The target is an archaeal HD/PDEase domain-containing protein, possibly just one domain of it: MITEEKALELLEEHDLPEGIINHSKAVSSRATEIAKRILQADEEVLRIAGLLHDIGKTKCIGNENNKPIKQHPAESGKILRRLGEGRLAKLCESHSPKQLAENSLKKHSLEEKILILSDMQTMEKEQISLDERLEDLISRYPEETRYIKNIKRSIPKYKKIRREINSKMDRPKSTK

The starting design is a 64-residue minibinder: MSLFTDLLSPAERDELEQLARLAEKSGHPRIQKAVRRLRRLARAGDARGAKRSLRDAYATYAPH

Folding the sequences together gives this model.
């Protein structure tokens, strides 16, 4: 598996904006914090997946033929599969609201759920509550896009993920 | 802003236009703050800072 040092190098090599790199570091930090509280969670894979989950944004900004930004989770998966990192690829592509809306939570691994929750508890580089994050995402667009429809359809699943993760930690934490 | 926009690629101009429209129509405080910072840097002649600010804001808030 890619090391933390190599993951940071990949973010720079793919010319990701500094704000996205800092966001990815904050998501990695939140994911490992949760993983340390859950005996069965793989902390190291979550550290690296947190750092790399938005790497697919390199295909969505500043290019002659930008892909839609909502496709960045799938683009992250493609980049990581080309590097031979199939497990990381599956984790990083899982943070798609469309994928979450369309699929049963039974198909998501523990690590996928931790990554999804950690991303939804991080705004830019700050830790915020799930409810605040949902409010921010929904309020960004004056018209209800397909992306926003998928976020709204996934609200019960985001809340179920939060309940499941909180119940698995060795000590109760405030609900974010 | 016309001198700064002349330094942008066609893709970067499209990104700036999308972001500016979103800031105007949404009323979203974080997006409006990002656009104000970008414009402030451009007016100050800091083209590199303005470009970095554009890329960060677009990557964070891009319309779907």
């Amino acid at each position: 598996m890619i090391t933390e040092e190599k993951a940071l190098e990949l973010l720079e090599e793919h010319d990701l904006p500094e704000g996205i790199i800092n966001h990815s570091k904050a998501v990695s930090s939140r994911a490992t914090e949760i993983a340390k509280r859950i005996l069965q969670a793989d902390e190291e894979v979550l550290r690296i997946a947190g750092l790399l989950h938005d790497i697919g944004k390199t295909k969505c900004i500043g290019n002659e033929n930008n892909k839609p930004i909502k496709q960045h989770p799938a683009e992250s998966g493609k980049i990581l599969r080309r590097l031979g990192e199939g497990r990381l690829a599956k984790l990083c592509e899982s943070h798609s609201p469309k994928q979450l809306a369309e699929n049963s939570l039974k198909k998501h691994s523990l690590e996928e759920k931790i990554l999804i929750l950690s991303d939804m508890q991080t705004m830019e580089k700050e830790q915020i509550s799930l409810d605040e994050r949902l409010e921010d995402l929904i309020s960004r667009y004056p018209e209800e896009t397909r992306y926003i429809k998928n976020i709204k359809r996934s609200i019960p699943k985001y809340k179920k993920i939060r309940r499941e993760i909180n119940s698995k930690m060795d000590r109760p934490k405030s609900t974010k | 802003m016309s001198l700064f926009t002349d330094l942008l690629s066609p893709a970067e101009r499209d990104e700036l236009e999308q972001l500016a429209r979103l800031a105007e129509k949404s009323g979203h405080p974080r997006i409006q703050k990002a656009v104000r910072r970008l414009r402030r840097l451009a007016r100050a002649g800091d083209a590199r800072g303005a470009k970095r600010s554009l890329r960060d804001a677009y990557a964070t808030y891009a319309p779907h």

The site spans the target's helices and loops around D15 to I20, K57 to H72, M123 to E126, and D136 to Y147. The binder lays its fourth helix and C-terminal tail across this surface, with further contacts from helices 2 and 3 and the loop between them. All structures and outcomes here are model predictions, not experimental results. Each variant is built on and compared with the reference, the best design so far.

## Variant 1: T60->D

What T60->D does, basically, is cut predicted binding sharply. Binder T60, in helix 4, hydrogen-bonds through its backbone to target R140, and with aspartate the model finds no convincing pose. Aspartate has the same backbone groups, so the side chain is presumably at fault, perhaps by bringing charge into a snug spot.

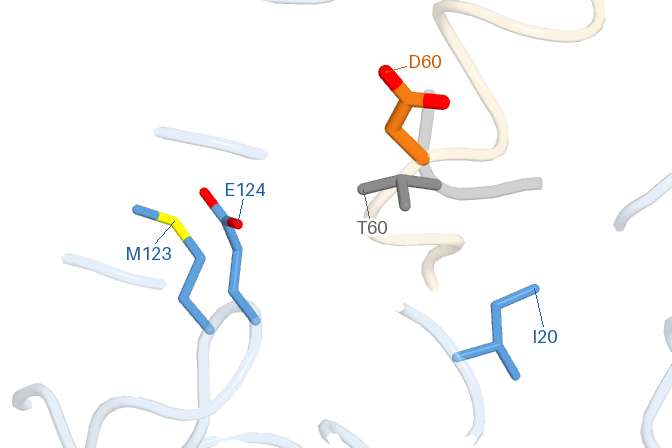
T60->D near target I20, M123 and E124, with the old side chain gray, the new one orange and target residues blue. The close-ups each come from a single predicted structure, whose polar contacts are dashed; the description keeps to bonds found in a majority of the models.

## Variant 2: I31->V

No effect on affinity is expected from I31->V. Binder I31, in helix 3, rests against target R140. The shorter valine makes no lasting contact, while binder K25 gains a salt bridge to target E143. Either the isoleucine contributes little or the new bridge compensates.

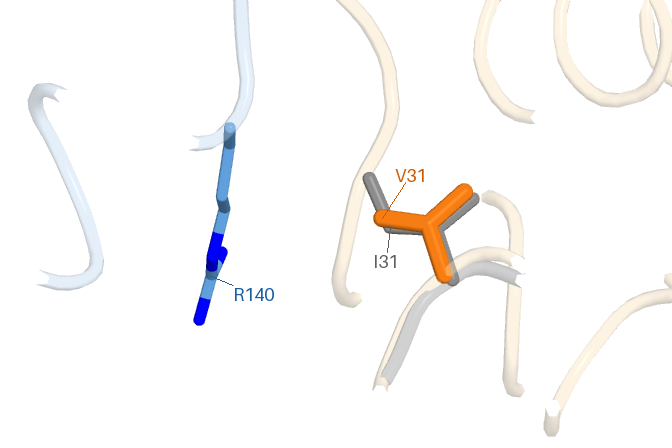
I31->V beside target R140.

## Variant 3: R30->H

The model suggests that R30->H leaves affinity about where it was. Binder R30, in helix 3, lies against target M123 and forms a salt bridge with E124; histidine keeps only the packing. Binder S26 gains a hydrogen bond to the target R140 backbone, and binder H28 comes off target S139. The salt bridge seems dispensable.

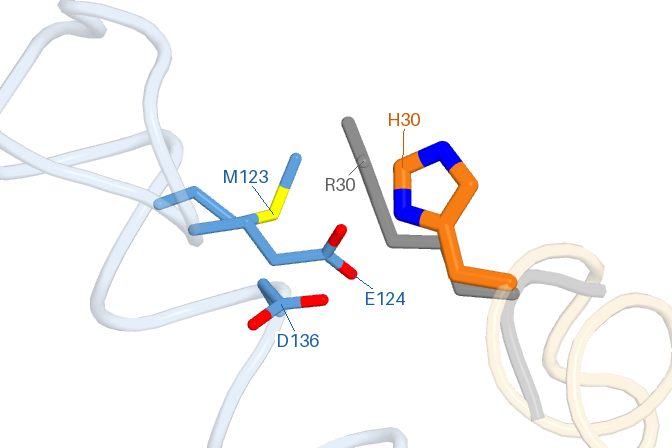
R30->H with target M123, E124 and D136.

## Variant 4: A59->W

With A59->W, the binder is predicted to bind much more weakly than the reference. Binder A59, in helix 4, tucks its methyl against target I20 and I61 while its backbone hydrogen-bonds to K57. Tryptophan yields no reliable complex, probably because an indole cannot fit where that methyl sits.

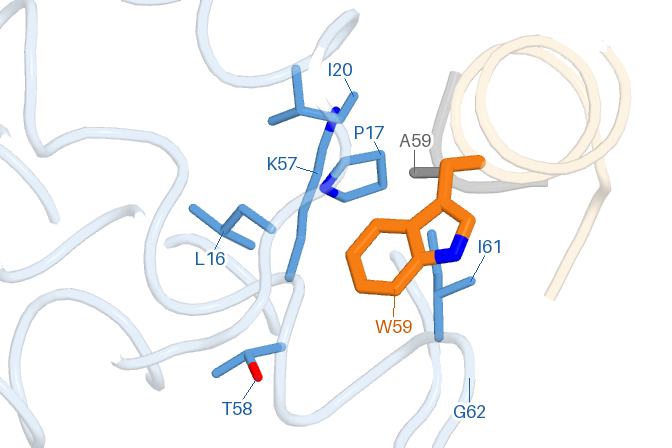
A59->W among target L16, P17, I20, K57 and I61.

## Variant 5: A59->E

Set against the reference, A59->E is far inferior in modelled binding. The close fit against target I20 and I61 again gives way to an uncertain pose. Glutamate adds length and charge to a greasy contact, and the two substitutions together suggest that this position needs to stay small.

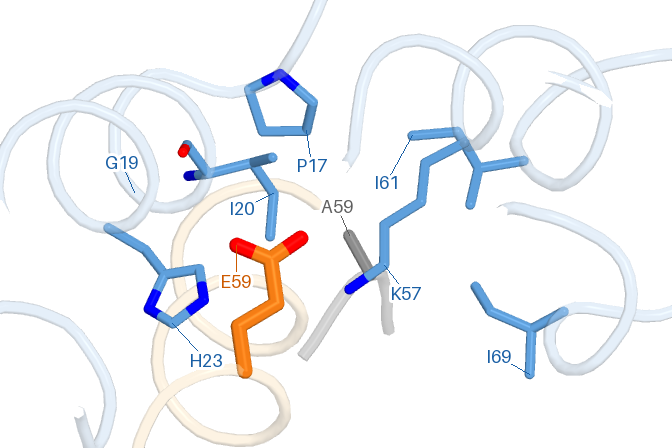
A59->E laid onto the earlier design's pose, near target I20, K57 and I61.

## Variant 6: S26->G

The predicted effect of S26->G on binding is neutral. Binder S26, in the loop after helix 2, only grazes target S139, R140 and P142. Glycine loses even that, while binder R30 picks up a salt bridge to target D136. There was apparently little to lose.

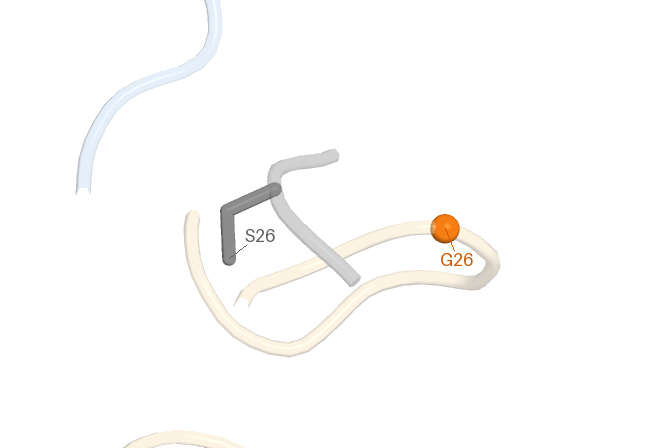
S26->G with the old binder laid onto the new pose and no target residue close enough to draw.

## Variant 7: T5->S

T5->S basically leaves predicted binding as it was. Neither threonine nor serine at this position in the binder's first helix keeps any hold on the target, so the missing methyl plausibly goes unnoticed.

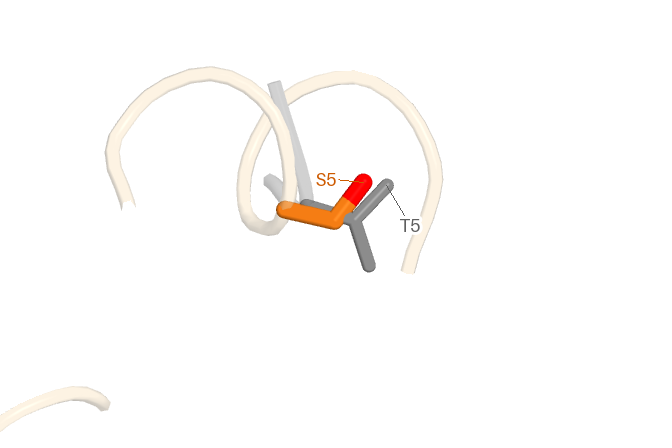
T5->S, with no target residue close enough to draw.

## Variant 8: D56->Y

The expected effect of D56->Y on affinity is strongly detrimental. Binder D56, in helix 4, hydrogen-bonds to the backbone of target G19, and tyrosine leaves the model unable to place the binder with confidence. A short carboxylate is well suited to accepting a bond from an exposed backbone amide, a geometry the long aromatic side chain probably cannot reproduce.

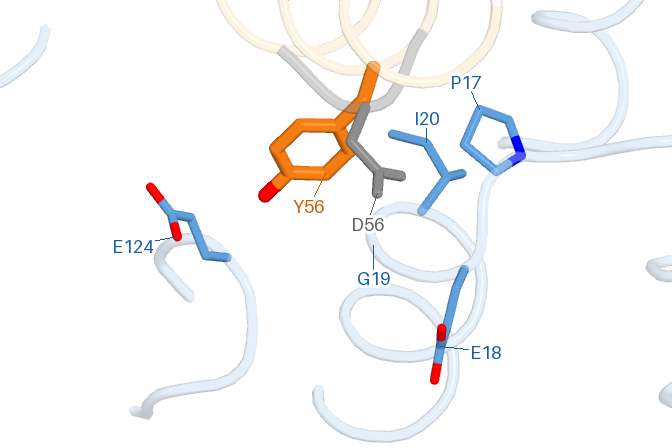
D56->Y beside target P17, E18, G19 and I20.

## Variant 9: Y61->K

The model puts the affinity of Y61->K far below that of the reference. Binder Y61, at the end of helix 4, hydrogen-bonds to target E124, leans on R140 and makes a backbone hydrogen bond to the target's own Y141. With lysine, no dependable pose emerges. It could in principle pair with E124, but it lacks a flat ring to lay against the arginine.

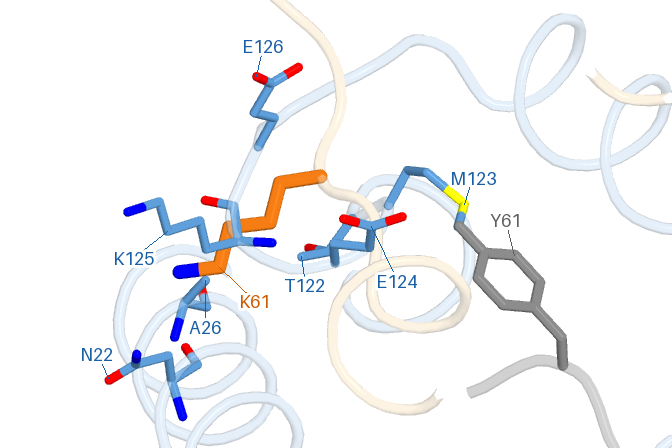
Y61->K laid onto the earlier design's pose, near target M123, E124 and E126.

## Variant 10: L22->V + R55->Y

The double mutant L22->V + R55->Y is predicted to bind much more weakly than the reference. Binder L22, in helix 2, packs against target Y141. Binder R55, in helix 4, engages target D15 by both salt bridge and backbone hydrogen bond, and lies along P17. The variant has no credible pose. Valine has less reach and tyrosine has no positive charge, so either could be responsible.

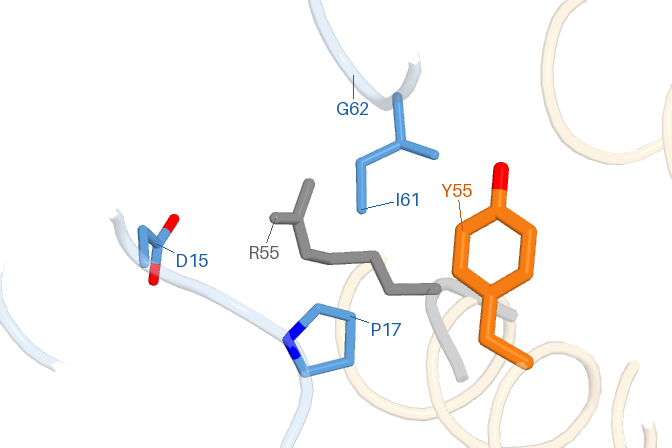
R55->Y laid onto the earlier design's pose, near target D15, P17, I61 and G62.

## Variant 11: K25->E + D56->A

Compared with the reference, K25->E + D56->A shows far poorer computed binding. At binder position 25, in helix 2, glutamate packs against target P142 as lysine did. Binder A56 loses the hydrogen bond to target G19 and merely brushes P17 and I20. That loss would fit with the D56->Y result, although the charge reversal at 25 may also contribute.

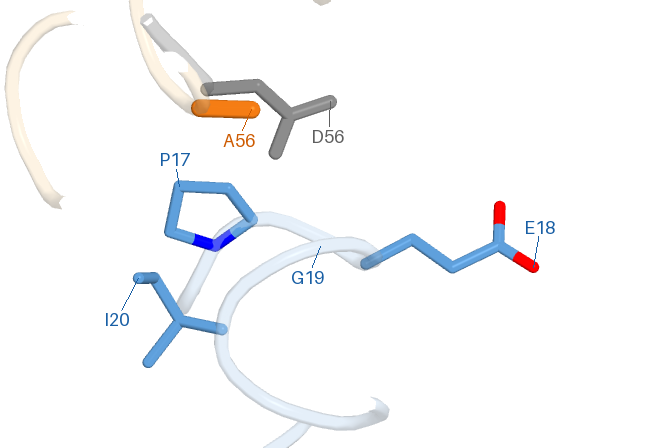
D56->A beside target P17, E18, G19 and I20.

## Variant 12: E15->D + R30->L

The effect of E15->D + R30->L on binding is computed to be neutral. Binder E15, in helix 2, hydrogen-bonds to target N66 and the G62 backbone, and the shorter aspartate holds neither. Leucine at binder position 30 keeps the packing on target M123 without the E124 salt bridge, as histidine did. Binder H64 also slips off target K70. These contacts appear to carry little of the load.

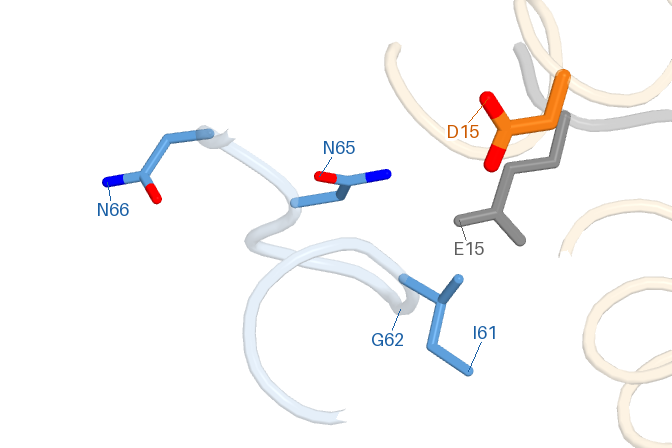
E15->D near target I61, G62, N65 and N66.

## Variant 13: Y61->Q

What Y61->Q does is greatly reduce predicted binding. The tyrosine's contacts with target E124, R140 and Y141 give way to a pose the model cannot settle. Glutamine can hydrogen-bond and is uncharged, so lysine's charge is unlikely to be the whole story. Both lack the ring and its rigid placement of the hydroxyl.

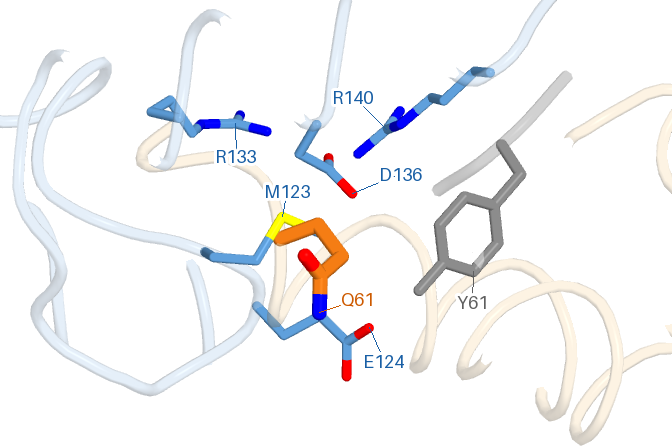
Y61->Q laid onto the earlier design's pose, near target M123, E124, D136 and R140.

## Variant 14: S9->N

The predicted effect of S9->N on affinity is beneficial. Binder S9, in the loop before helix 2, has no stable contact, whereas asparagine hydrogen-bonds to the backbone of target G62. Binder E15 also settles against target I61, and binder S26 bonds to the target R140 backbone. The longer amide side chain seems to reach a partner that serine misses. This variant becomes the reference.

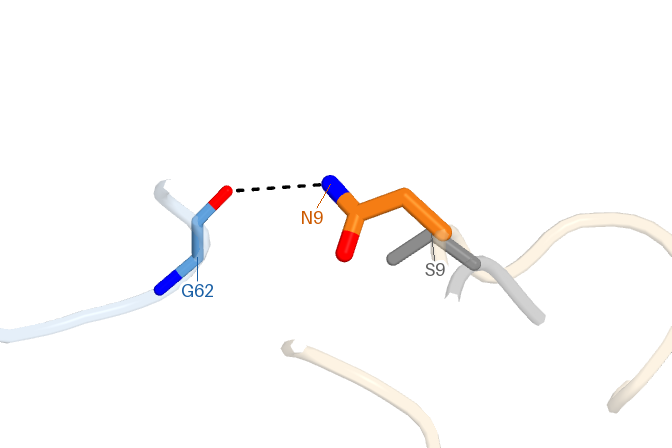
S9->N beside target G62.

## Variant 15: L22->M

According to the model, L22->M leaves affinity essentially unchanged. Methionine packs against target Y141 as leucine does. Binder N9, R21 and R55 gain contacts with target E64, E143 and I61, respectively, while binder S26, R55 and H64 lose theirs with target R140, P17 and I69. The exchanges seem to balance, and the reference keeps its leucine.

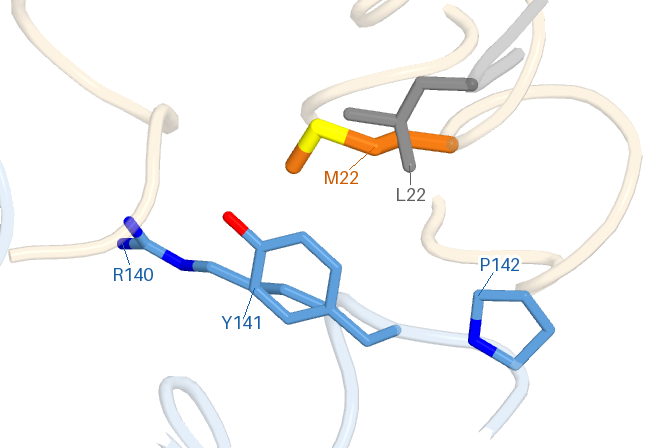
L22->M against target R140, Y141 and P142.

## Variant 16: P10->S + H64->Q

With P10->S + H64->Q, the binder is predicted to bind more strongly than the reference. Binder position 10, at the start of helix 2, has no persistent contact either way. At the binder's C-terminus, H64 packs against target I69, K70 and Y147. Glutamine keeps I69 and Y147, trades K70 for H72, and adds a hydrogen bond to K57.

Binder N9, D56 and Y58 gain packing on target E64, P17 and I69, respectively, though binder A62 loses its backbone bond to target Y141. The flexible glutamine amide is the more visible explanation, but removing the proline could help position N9, and neither mutation is tested alone. Both join N9 in the new reference.

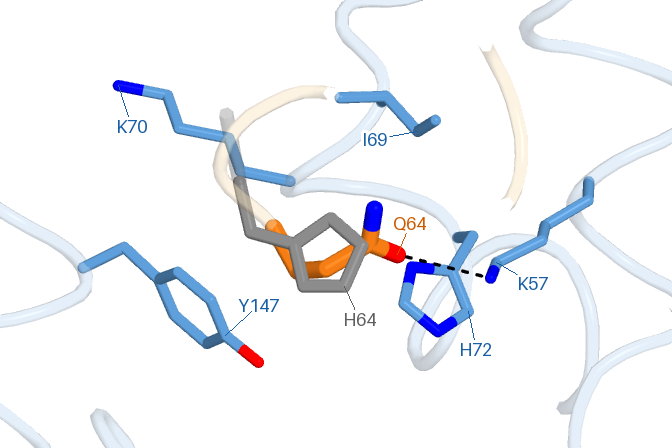
H64->Q among target K57, I69, K70, H72 and Y147.

## Variant 17: Y61->D

Set against the new reference, Y61->D is far inferior in predicted binding, with no trustworthy pose. Aspartate gives up the ring that lies on target R140 and would bring negative charge toward E124. Positive, neutral and negative replacements all fare badly, which points to tyrosine's shape and reach as the requirement.

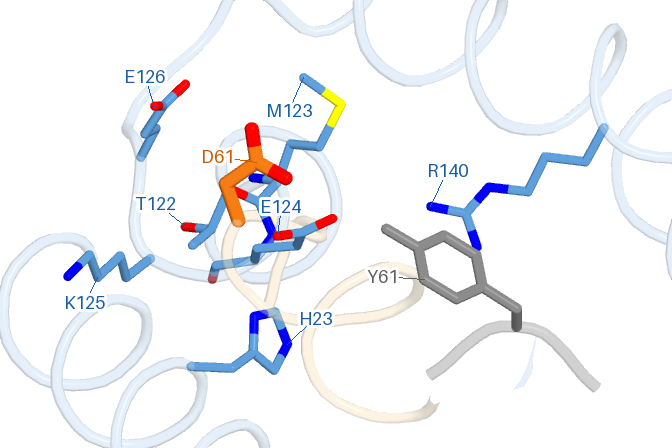
Y61->D laid onto the earlier design's pose, near target M123, E124, E126 and R140.

## Variant 18: D6->P + R36->A

The modelled effect of D6->P + R36->A on binding is a large reduction. Neither binder position, in helices 1 and 3, has a steady target contact before or after. Yet binder N9 comes off target E64, and binder D56 loses its packing on target P17 and a hydrogen bond to the E18 backbone. The effect looks indirect, perhaps from proline distorting helix 1, but the contacts cannot assign it to either mutation.

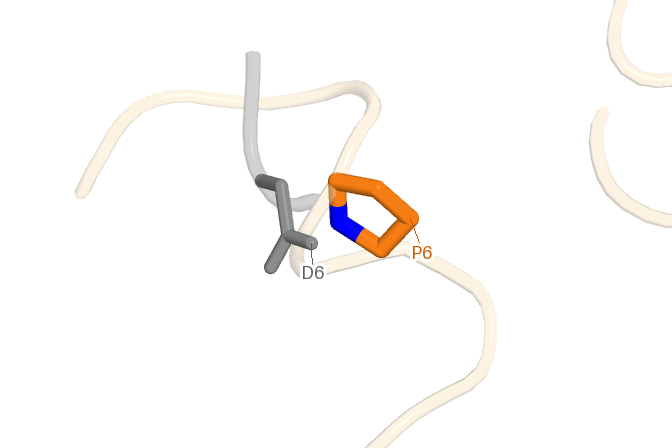
D6->P, with no target residue close enough to draw.

## Variant 19: R13->K + A47->P

R13->K + A47->P lowers predicted binding steeply and leaves no well-defined pose. Binder R13, in helix 2, and A47, in helix 4, have no regular target contacts, so lost side-chain interactions with the target do not explain it. Proline may disturb the helix that carries much of the interface, though the lysine is not cleared.

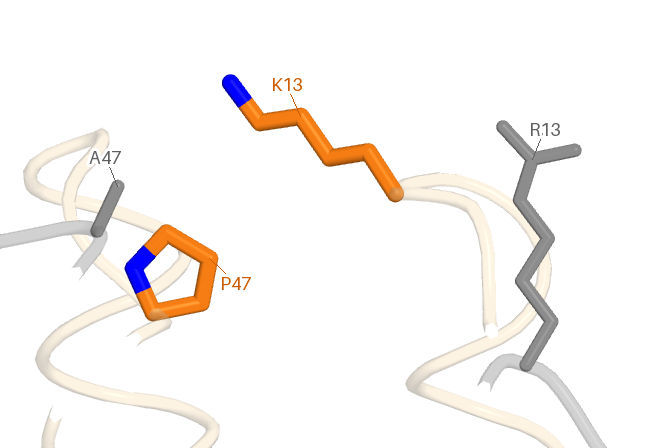
R13->K + A47->P laid onto the earlier design's pose, with no target residue close enough to draw.

## The final design

The best design is variant 16, carrying S9->N + P10->S + H64->Q: MSLFTDLLNSAERDELEQLARLAEKSGHPRIQKAVRRLRRLARAGDARGAKRSLRDAYATYAPQ

It is predicted to bind far better than the starting design, and the model is confident of its interface.

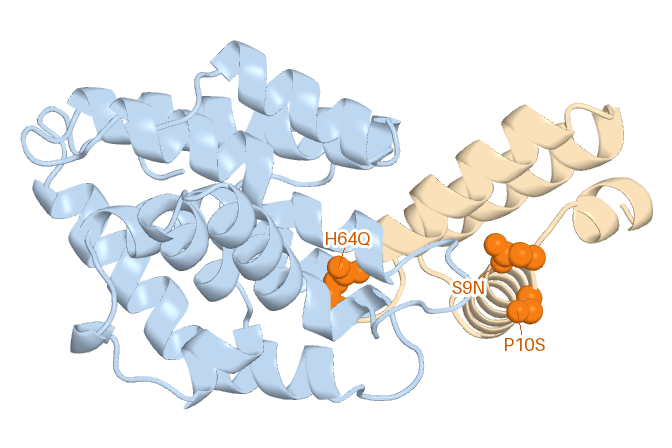
The final complex, with the target pale blue, the binder pale orange and side chains that differ from the start as orange spheres.

## What this target wants

The predictions favor keeping the end of the binder's helix 4 intact. That means a short hydrogen-bond acceptor, aspartate, at 56 for the target backbone at E18 and G19; a small nonpolar alanine at 59 against target I20 and I61; threonine rather than aspartate at 60; and tyrosine at 61 to span target E124 and R140. Arginine at 55, facing target D15, is worth keeping, although it is only changed as part of a pair.

The predicted gains come at the edges, with asparagine at binder position 9 reaching the target G62 backbone, and glutamine at 64 reaching target K57, the latter together with serine at 10. Leucine or methionine serves at 22, and binder positions 5, 15, 26, 30 and 31 tolerate the changes tried. The things to avoid are bulk or charge at 59, loss of the carboxylate at 56 or the ring at 61, and, more tentatively, new prolines in the binder's helices, even away from the target.